User: The target is a nitroreductase family protein from Limosilactobacillus: MALGKYSNHQLTVIQDPKTLKQIKNIYQAPTLIVVSSPDPGQLEFVDAGIIVHNMELAAENEGLAANYNMACLTSLPQAVVPAGMTPCFAVTLGHTKEKLTTRDIDIKRIPVNWIKEG

The starting minibinder is: MSPENRTILVIARAALAALELRRRRRGDEDGDDDDDREFRRLVEAAERGEATDADYRRLREFL

Predicted complex (target, then binder):
Amino acid sequence: MALGKYSNHQLTVIQDPKTLKQIKNIYQAPTLIVVSSPDPGQLEFVDAGIIVHNMELAAENEGLAANYNMACLTSLPQAVVPAGMTPCFAVTLGHTKEKLTTRDIDIKRIPVNWIKEG
Amino acid sequence: MSPENRTILVIARAALAALELRRRRRGDEDGDDDDDREFRRLVEAAERGEATDADYRRLREFL
């Protein structure tokens, strides 16, 4: 499945258990979705992050566990990377909503500094 | 809702987000055609819990 009509980015949805077993750092998730782009620059990586965030929010609304994942990208089998594409980010989806305590409880306010006119 | 339909909705939302980014960041030479408007309508209906099984089959056809 390709997103060519909607963007340069492509989603690769991996649900085949044999393929998933080859991929490290997905914590036995039943679904991995990889966001790729042809020859991505800074803006393509930024856009891939926005796409992943939209997936995480949608998954949360549907009661599916979802986790942003970059650690799996270095172990993707060549066969699952579409020709001419570079993986940017991934999301693992679970079968049901599941909370990991470390992810949900460590929300820190970011520092803000102001550059104001006098 | 079935687990497959939940997954389809997540994927469809990602596809819609990619469409929105394309329109905002790169100029949109494809424009807003009837397929894009239908796709958006289906995703939004599904997010409101108003999509039928036929709507989800139609969403799968887009993906």

How does it sit?

Advisor: Its first helix lies along a target helix. Binder V10, A14, A18 and L21 cover a hydrophobic strip that includes target I50, I51, M55 and A58. At one end, binder R6 and L9 meet target E62; at the other, binder R25 forms a salt bridge with target D47. All structures and binding effects here are computed, not measured, and may be mistaken.

User: What about R to K at binder position 6, which rests against target E62 and L64?

Advisor: This is predicted to stabilize the complex, and the variant becomes the parent sequence for further mutations. Lysine keeps both contacts and adds a hydrogen bond to the E62 backbone, perhaps because its shorter side chain fits better.

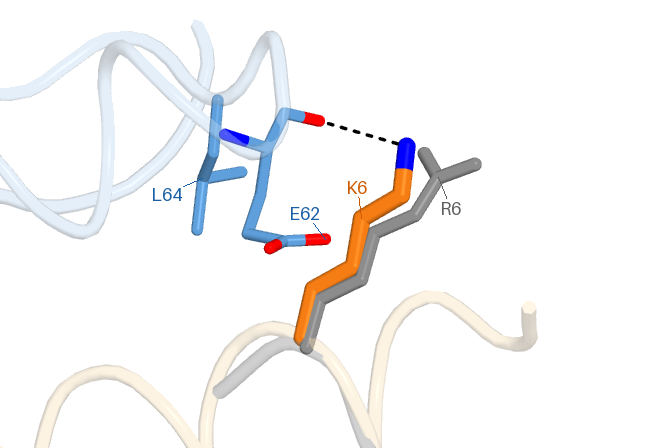
R to K at position 6, with the old side chain gray, the new one orange, and target E62 and L64 blue. Throughout, dashed lines are the polar contacts of just the one model drawn; the description keeps to bonds found in a majority of the models.

User: And A to V at position 18 with D to E at 35? A18 touches target I51; D35 has no steady partner.

Advisor: The pair is predicted to destabilize the complex and is dropped. V18 adds target L3, Y6 and S7, and E35 pairs with target K5, but binder R13 and L21 lose packing on target N54 and I51, respectively. Those losses may outweigh the gains.

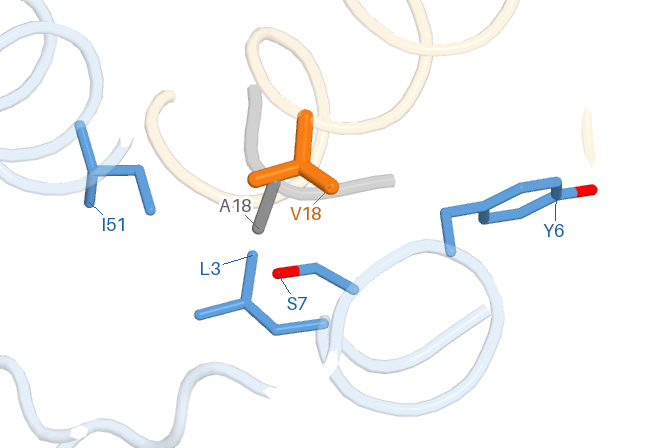
A to V at position 18, near target L3, Y6, S7 and I51.

User: What of T to I at position 7, I to M at 11, A to G at 14 and F to L at 62?

Advisor: T7 grazes target Q15, L64 and L93, I11 touches target V13, A14 meets target M55, and F62 has no lasting contact. Together the mutations are predicted to stabilize the complex, and all are kept. I7 settles against L93, M11 retains V13, and G14 skims target I51 and M55. Added hydrophobic packing or a closer approach could help, but no mutation is isolated.

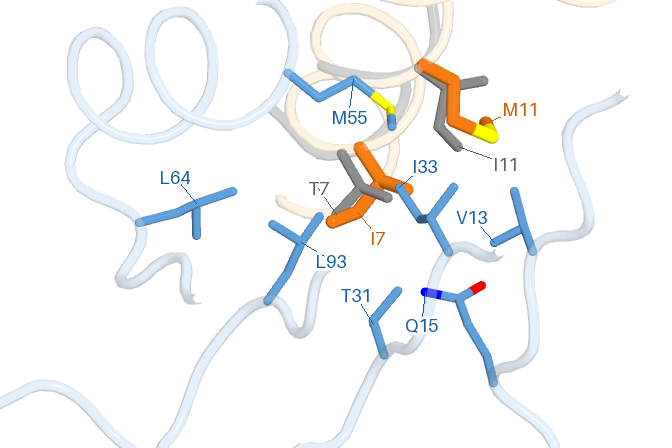
T to I at position 7 and I to M at 11, with target residues including V13 and L93.

User: Suppose A to V at position 18, beside target I51, comes with D to V at 36, currently without a partner?

Advisor: Predicted stability is about the same, so the parent sequence stays. V18 adds target D47 and V36 reaches target Y6, while binder V10, R13 and L21 each lose a contact. The changes may cancel.

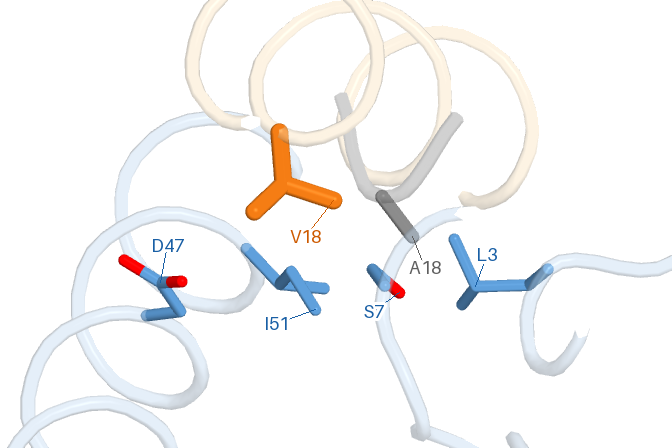
A to V at position 18, near target L3, S7, D47 and I51.

User: How about M to N at position 1 and L to H at 9? Binder M1 brushes target E62, and L9 leans on it.

Advisor: These are predicted to stabilize the complex and join the parent sequence. Both new residues hydrogen-bond to E62, H9 also touches target A58, and the backbone of binder E47 bonds to target N61. Polar donors plausibly suit the glutamate better than greasy side chains.

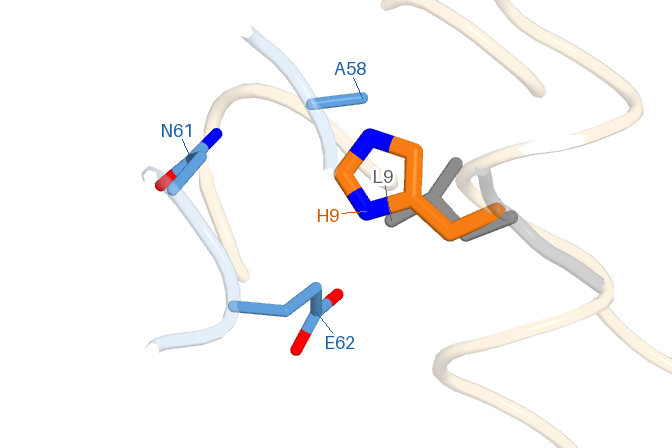
L to H at position 9, beside target A58, N61 and E62.

User: Then N to A at position 1 and K to R at 6, where both old residues hydrogen-bond to target E62?

Advisor: That variant is predicted to destabilize the complex and is set aside. A1 hardly reaches E62, while R6 lies against target E62 and L64 without the bond. Reversing the earlier lysine gain probably contributes.

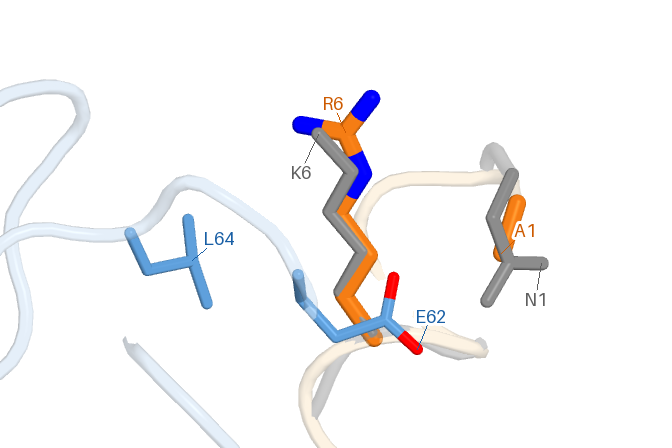
N to A at position 1 and K to R at 6, beside target E62 and L64.

User: What about A to L at position 46 and E to H at 47? A46 grazes target N61, and E47 makes its backbone bond there.

Advisor: They are predicted to destabilize the complex, so neither is kept. Neither new residue holds a target contact, suggesting that the second helix loses a useful foothold.

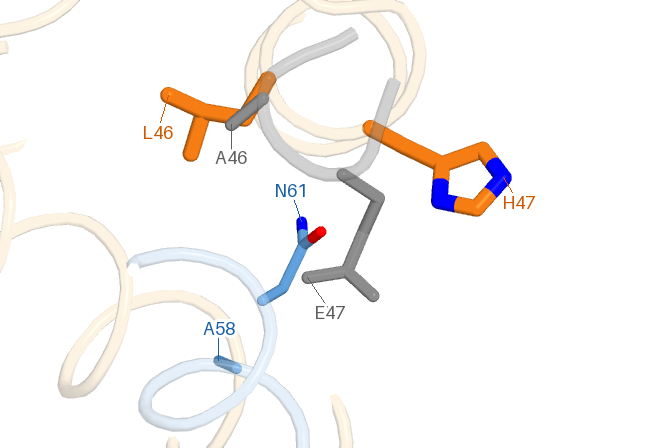
A to L at position 46 and E to H at 47, near target A58 and N61.

User: And E to N at position 47 alone, at that bond to target N61?

Advisor: The prediction is essentially unchanged, and the parent sequence keeps E47. Asparagine preserves the backbone bond, so the negative charge seems dispensable.

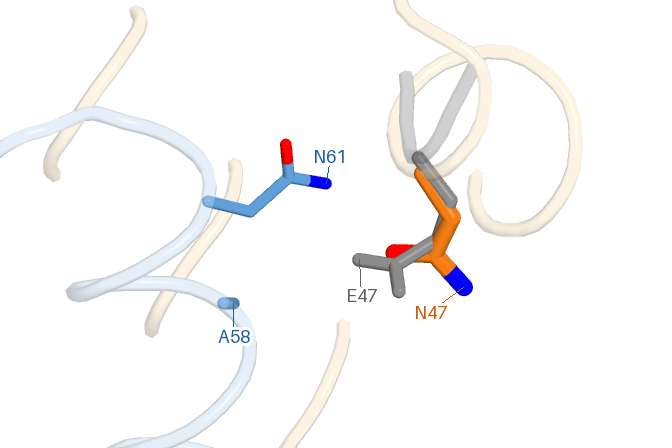
E to N at position 47, near target A58 and N61.

User: Consider H to M at position 9, R to Q at 13, L to W at 19 and R to L at 25.

Advisor: H9 and R13 hydrogen-bond to target E62 and N54, respectively, L19 has no steady partner, and R25 pairs with target D47. The combination is predicted to destabilize the complex greatly and is dropped. W19 reaches target Y6, but M9 and Q13 keep only packing, and L25 loses touch. Removing three polar links at once is the likely cost.

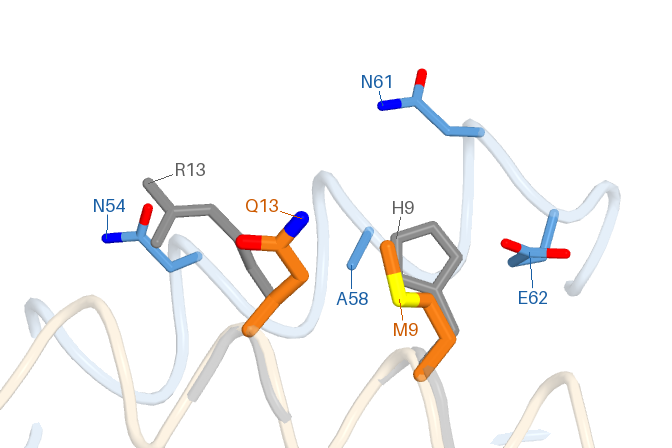
H to M at position 9 and R to Q at 13, along target N54, A58, N61 and E62.

User: What about L to Y at position 21 with A to E at 46? L21 covers target D47, I50 and I51; A46 skims target N61.

Advisor: This is predicted to destabilize the complex severely, and the parent sequence stands. The binder cannot be placed reliably, so contacts offer no explanation.

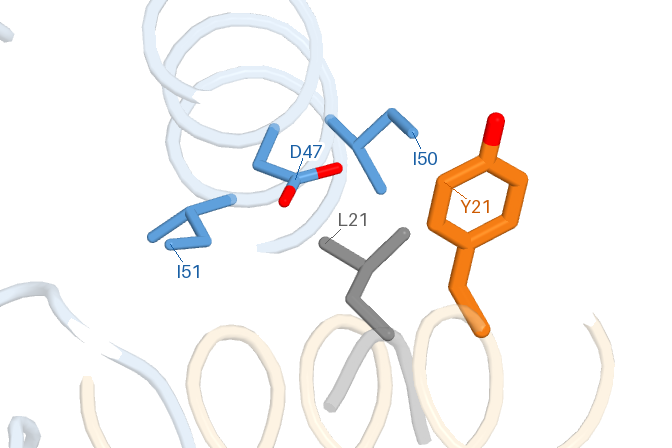
L to Y at position 21, with target D47, I50 and I51.

User: And L to V at position 21, on that same patch, with L to F at the unengaged position 19?

Advisor: Little changes in predicted stability, and neither is adopted. V21 keeps only target I50, while F19 gains target Y6, possibly compensating.

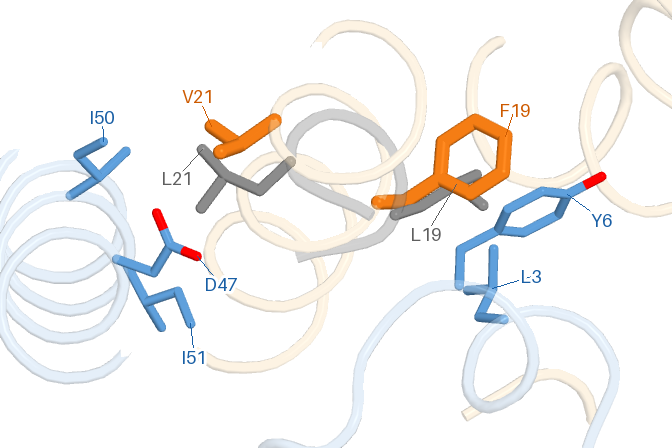
L to V at position 21 and L to F at 19, near target Y6, D47, I50 and I51.

User: What of H to L at position 9 and M to P at 11? H9 bonds to target E62; M11 touches target M1 and V13.

Advisor: The two are predicted to destabilize the complex sharply and are discarded. L9 scarcely meets E62, P11 touches target V13 and I33, and the binder shifts, losing further hydrogen bonds to target E62 and N54. Proline may distort the helix, compounding the loss of histidine.

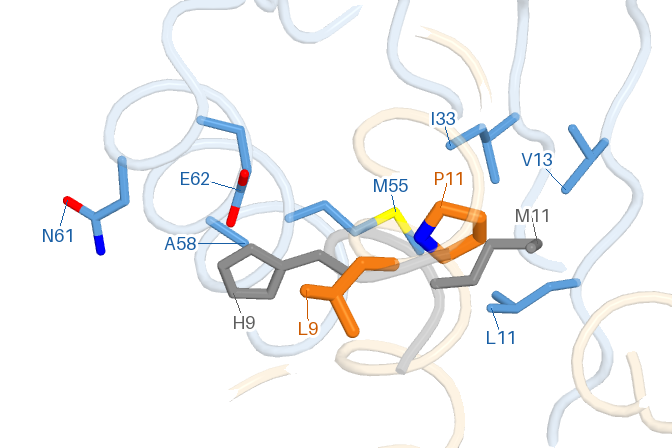
H to L at position 9 and M to P at 11, with target residues including V13, I33 and E62.

User: How about R to S at position 13 and D to E at 33? R13 bonds to target N54 and touches target A58; D33 has no regular partner.

Advisor: The predicted effect is neutral, leaving the parent sequence as it is. S13 bonds to the N54 backbone, which may substitute for arginine's bond, and E33 stays free.

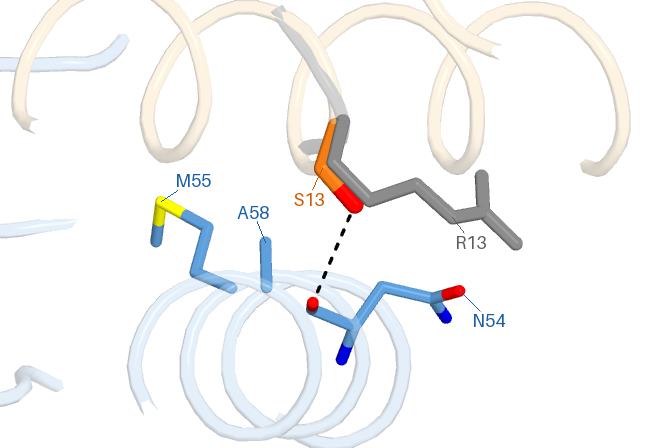
R to S at position 13, beside target N54, M55 and A58.

User: And G to S at position 14 with L to M at 63? G14 skims target I51 and M55; L63 touches target M1.

Advisor: This variant is predicted to destabilize the complex and is not kept. M63 retains its contact and S14 presses on M55, but binder L21 loses I51. Even a small side chain at 14 may push the helices apart.

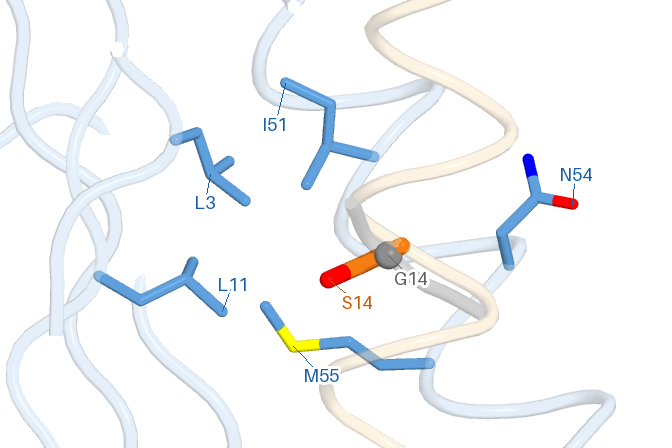
G to S at position 14, facing target I51, N54 and M55.

User: What about P to E at position 3, which has no steady contact?

Advisor: Predicted stability holds level, and P3 stays. E3 brushes target L64, while binder N1 and K6 lose their hydrogen bonds to target E62, suggesting those bonds are not essential.

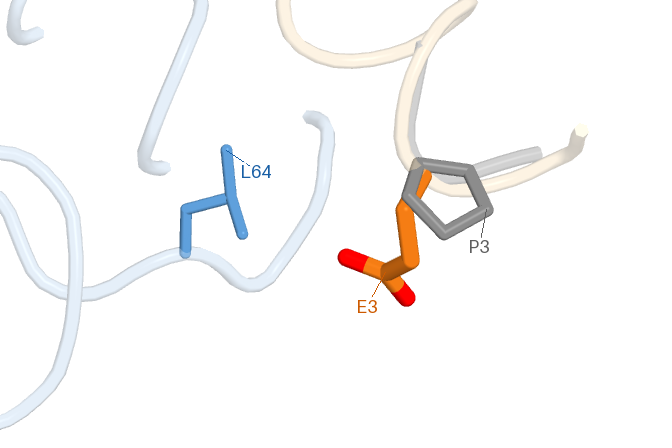
P to E at position 3, near target L64.

User: Then G to V at position 14, close to target I51 and M55, with L to I at the unengaged position 19?

Advisor: Together they are predicted to destabilize the complex greatly, and both are dropped. No reliable arrangement emerges. Crowding at 14 would fit the serine result, though neither variant isolates that position.

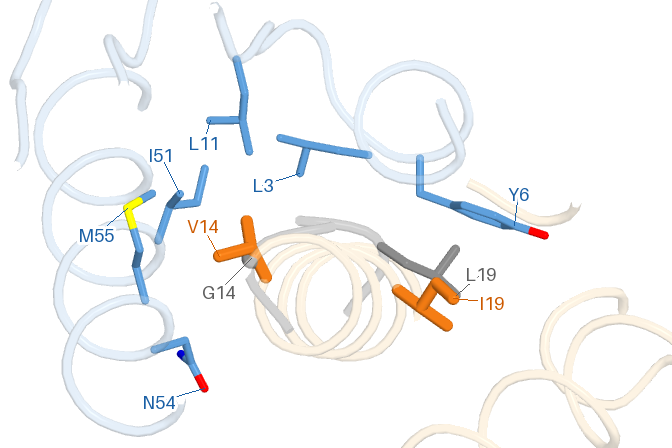
G to V at position 14 and L to I at 19, near target Y6, I51, N54 and M55.

User: And L to G at position 19 with D to P at 36? Neither old residue steadily touches the target.

Advisor: The pair is predicted to stabilize the complex and is carried forward. Neither new residue makes a lasting contact either, so the contacts leave this gain unexplained.

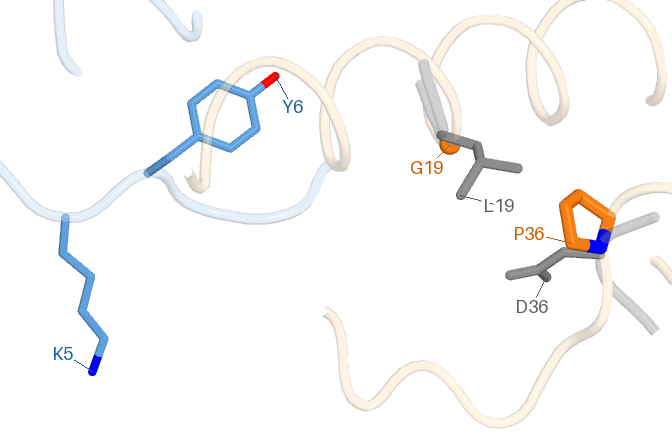
L to G at position 19 and D to P at 36, near target K5 and Y6.

User: Which design is best overall?

Advisor: That last variant, which is predicted to stabilize the complex greatly relative to the start: NSPENKIIHVMARGALAAGELRRRRRGDEDGDDDDPREFRRLVEAAERGEATDADYRRLRELL

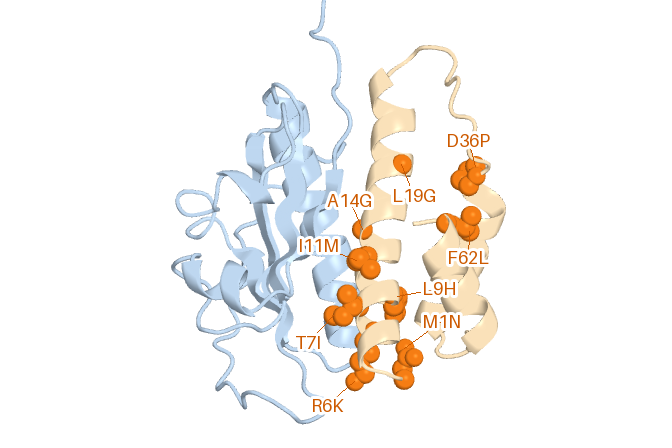
The final complex, with the target pale blue, the binder pale orange, and side chains that differ from the start as orange spheres.

User: What does this target want from a binder?

Advisor: The predictions favor a helix with a hydrophobic middle and polar ends. Binder V10 covers target M55, A58, A59 and L93, binder M11 meets target V13, and binder A18 and L21 sit on target I51. Position 14 appears best kept tiny, and valine at 18 shows no benefit.

Around target E62, they favor hydrogen-bond donors: binder N1, H9 and K6, with lysine preferred over arginine. Binder position 13 bonds to target N54 with either arginine or serine, positive binder R25 pairs with target D47, and the backbone at binder position 47 holds target N61.

Combined mutations caution against bulk at binder position 14, proline at 11, tyrosine at 21 alongside glutamate at 46, and stripping several polar links at once. Extra packing on target Y6 brings no evident predicted gain.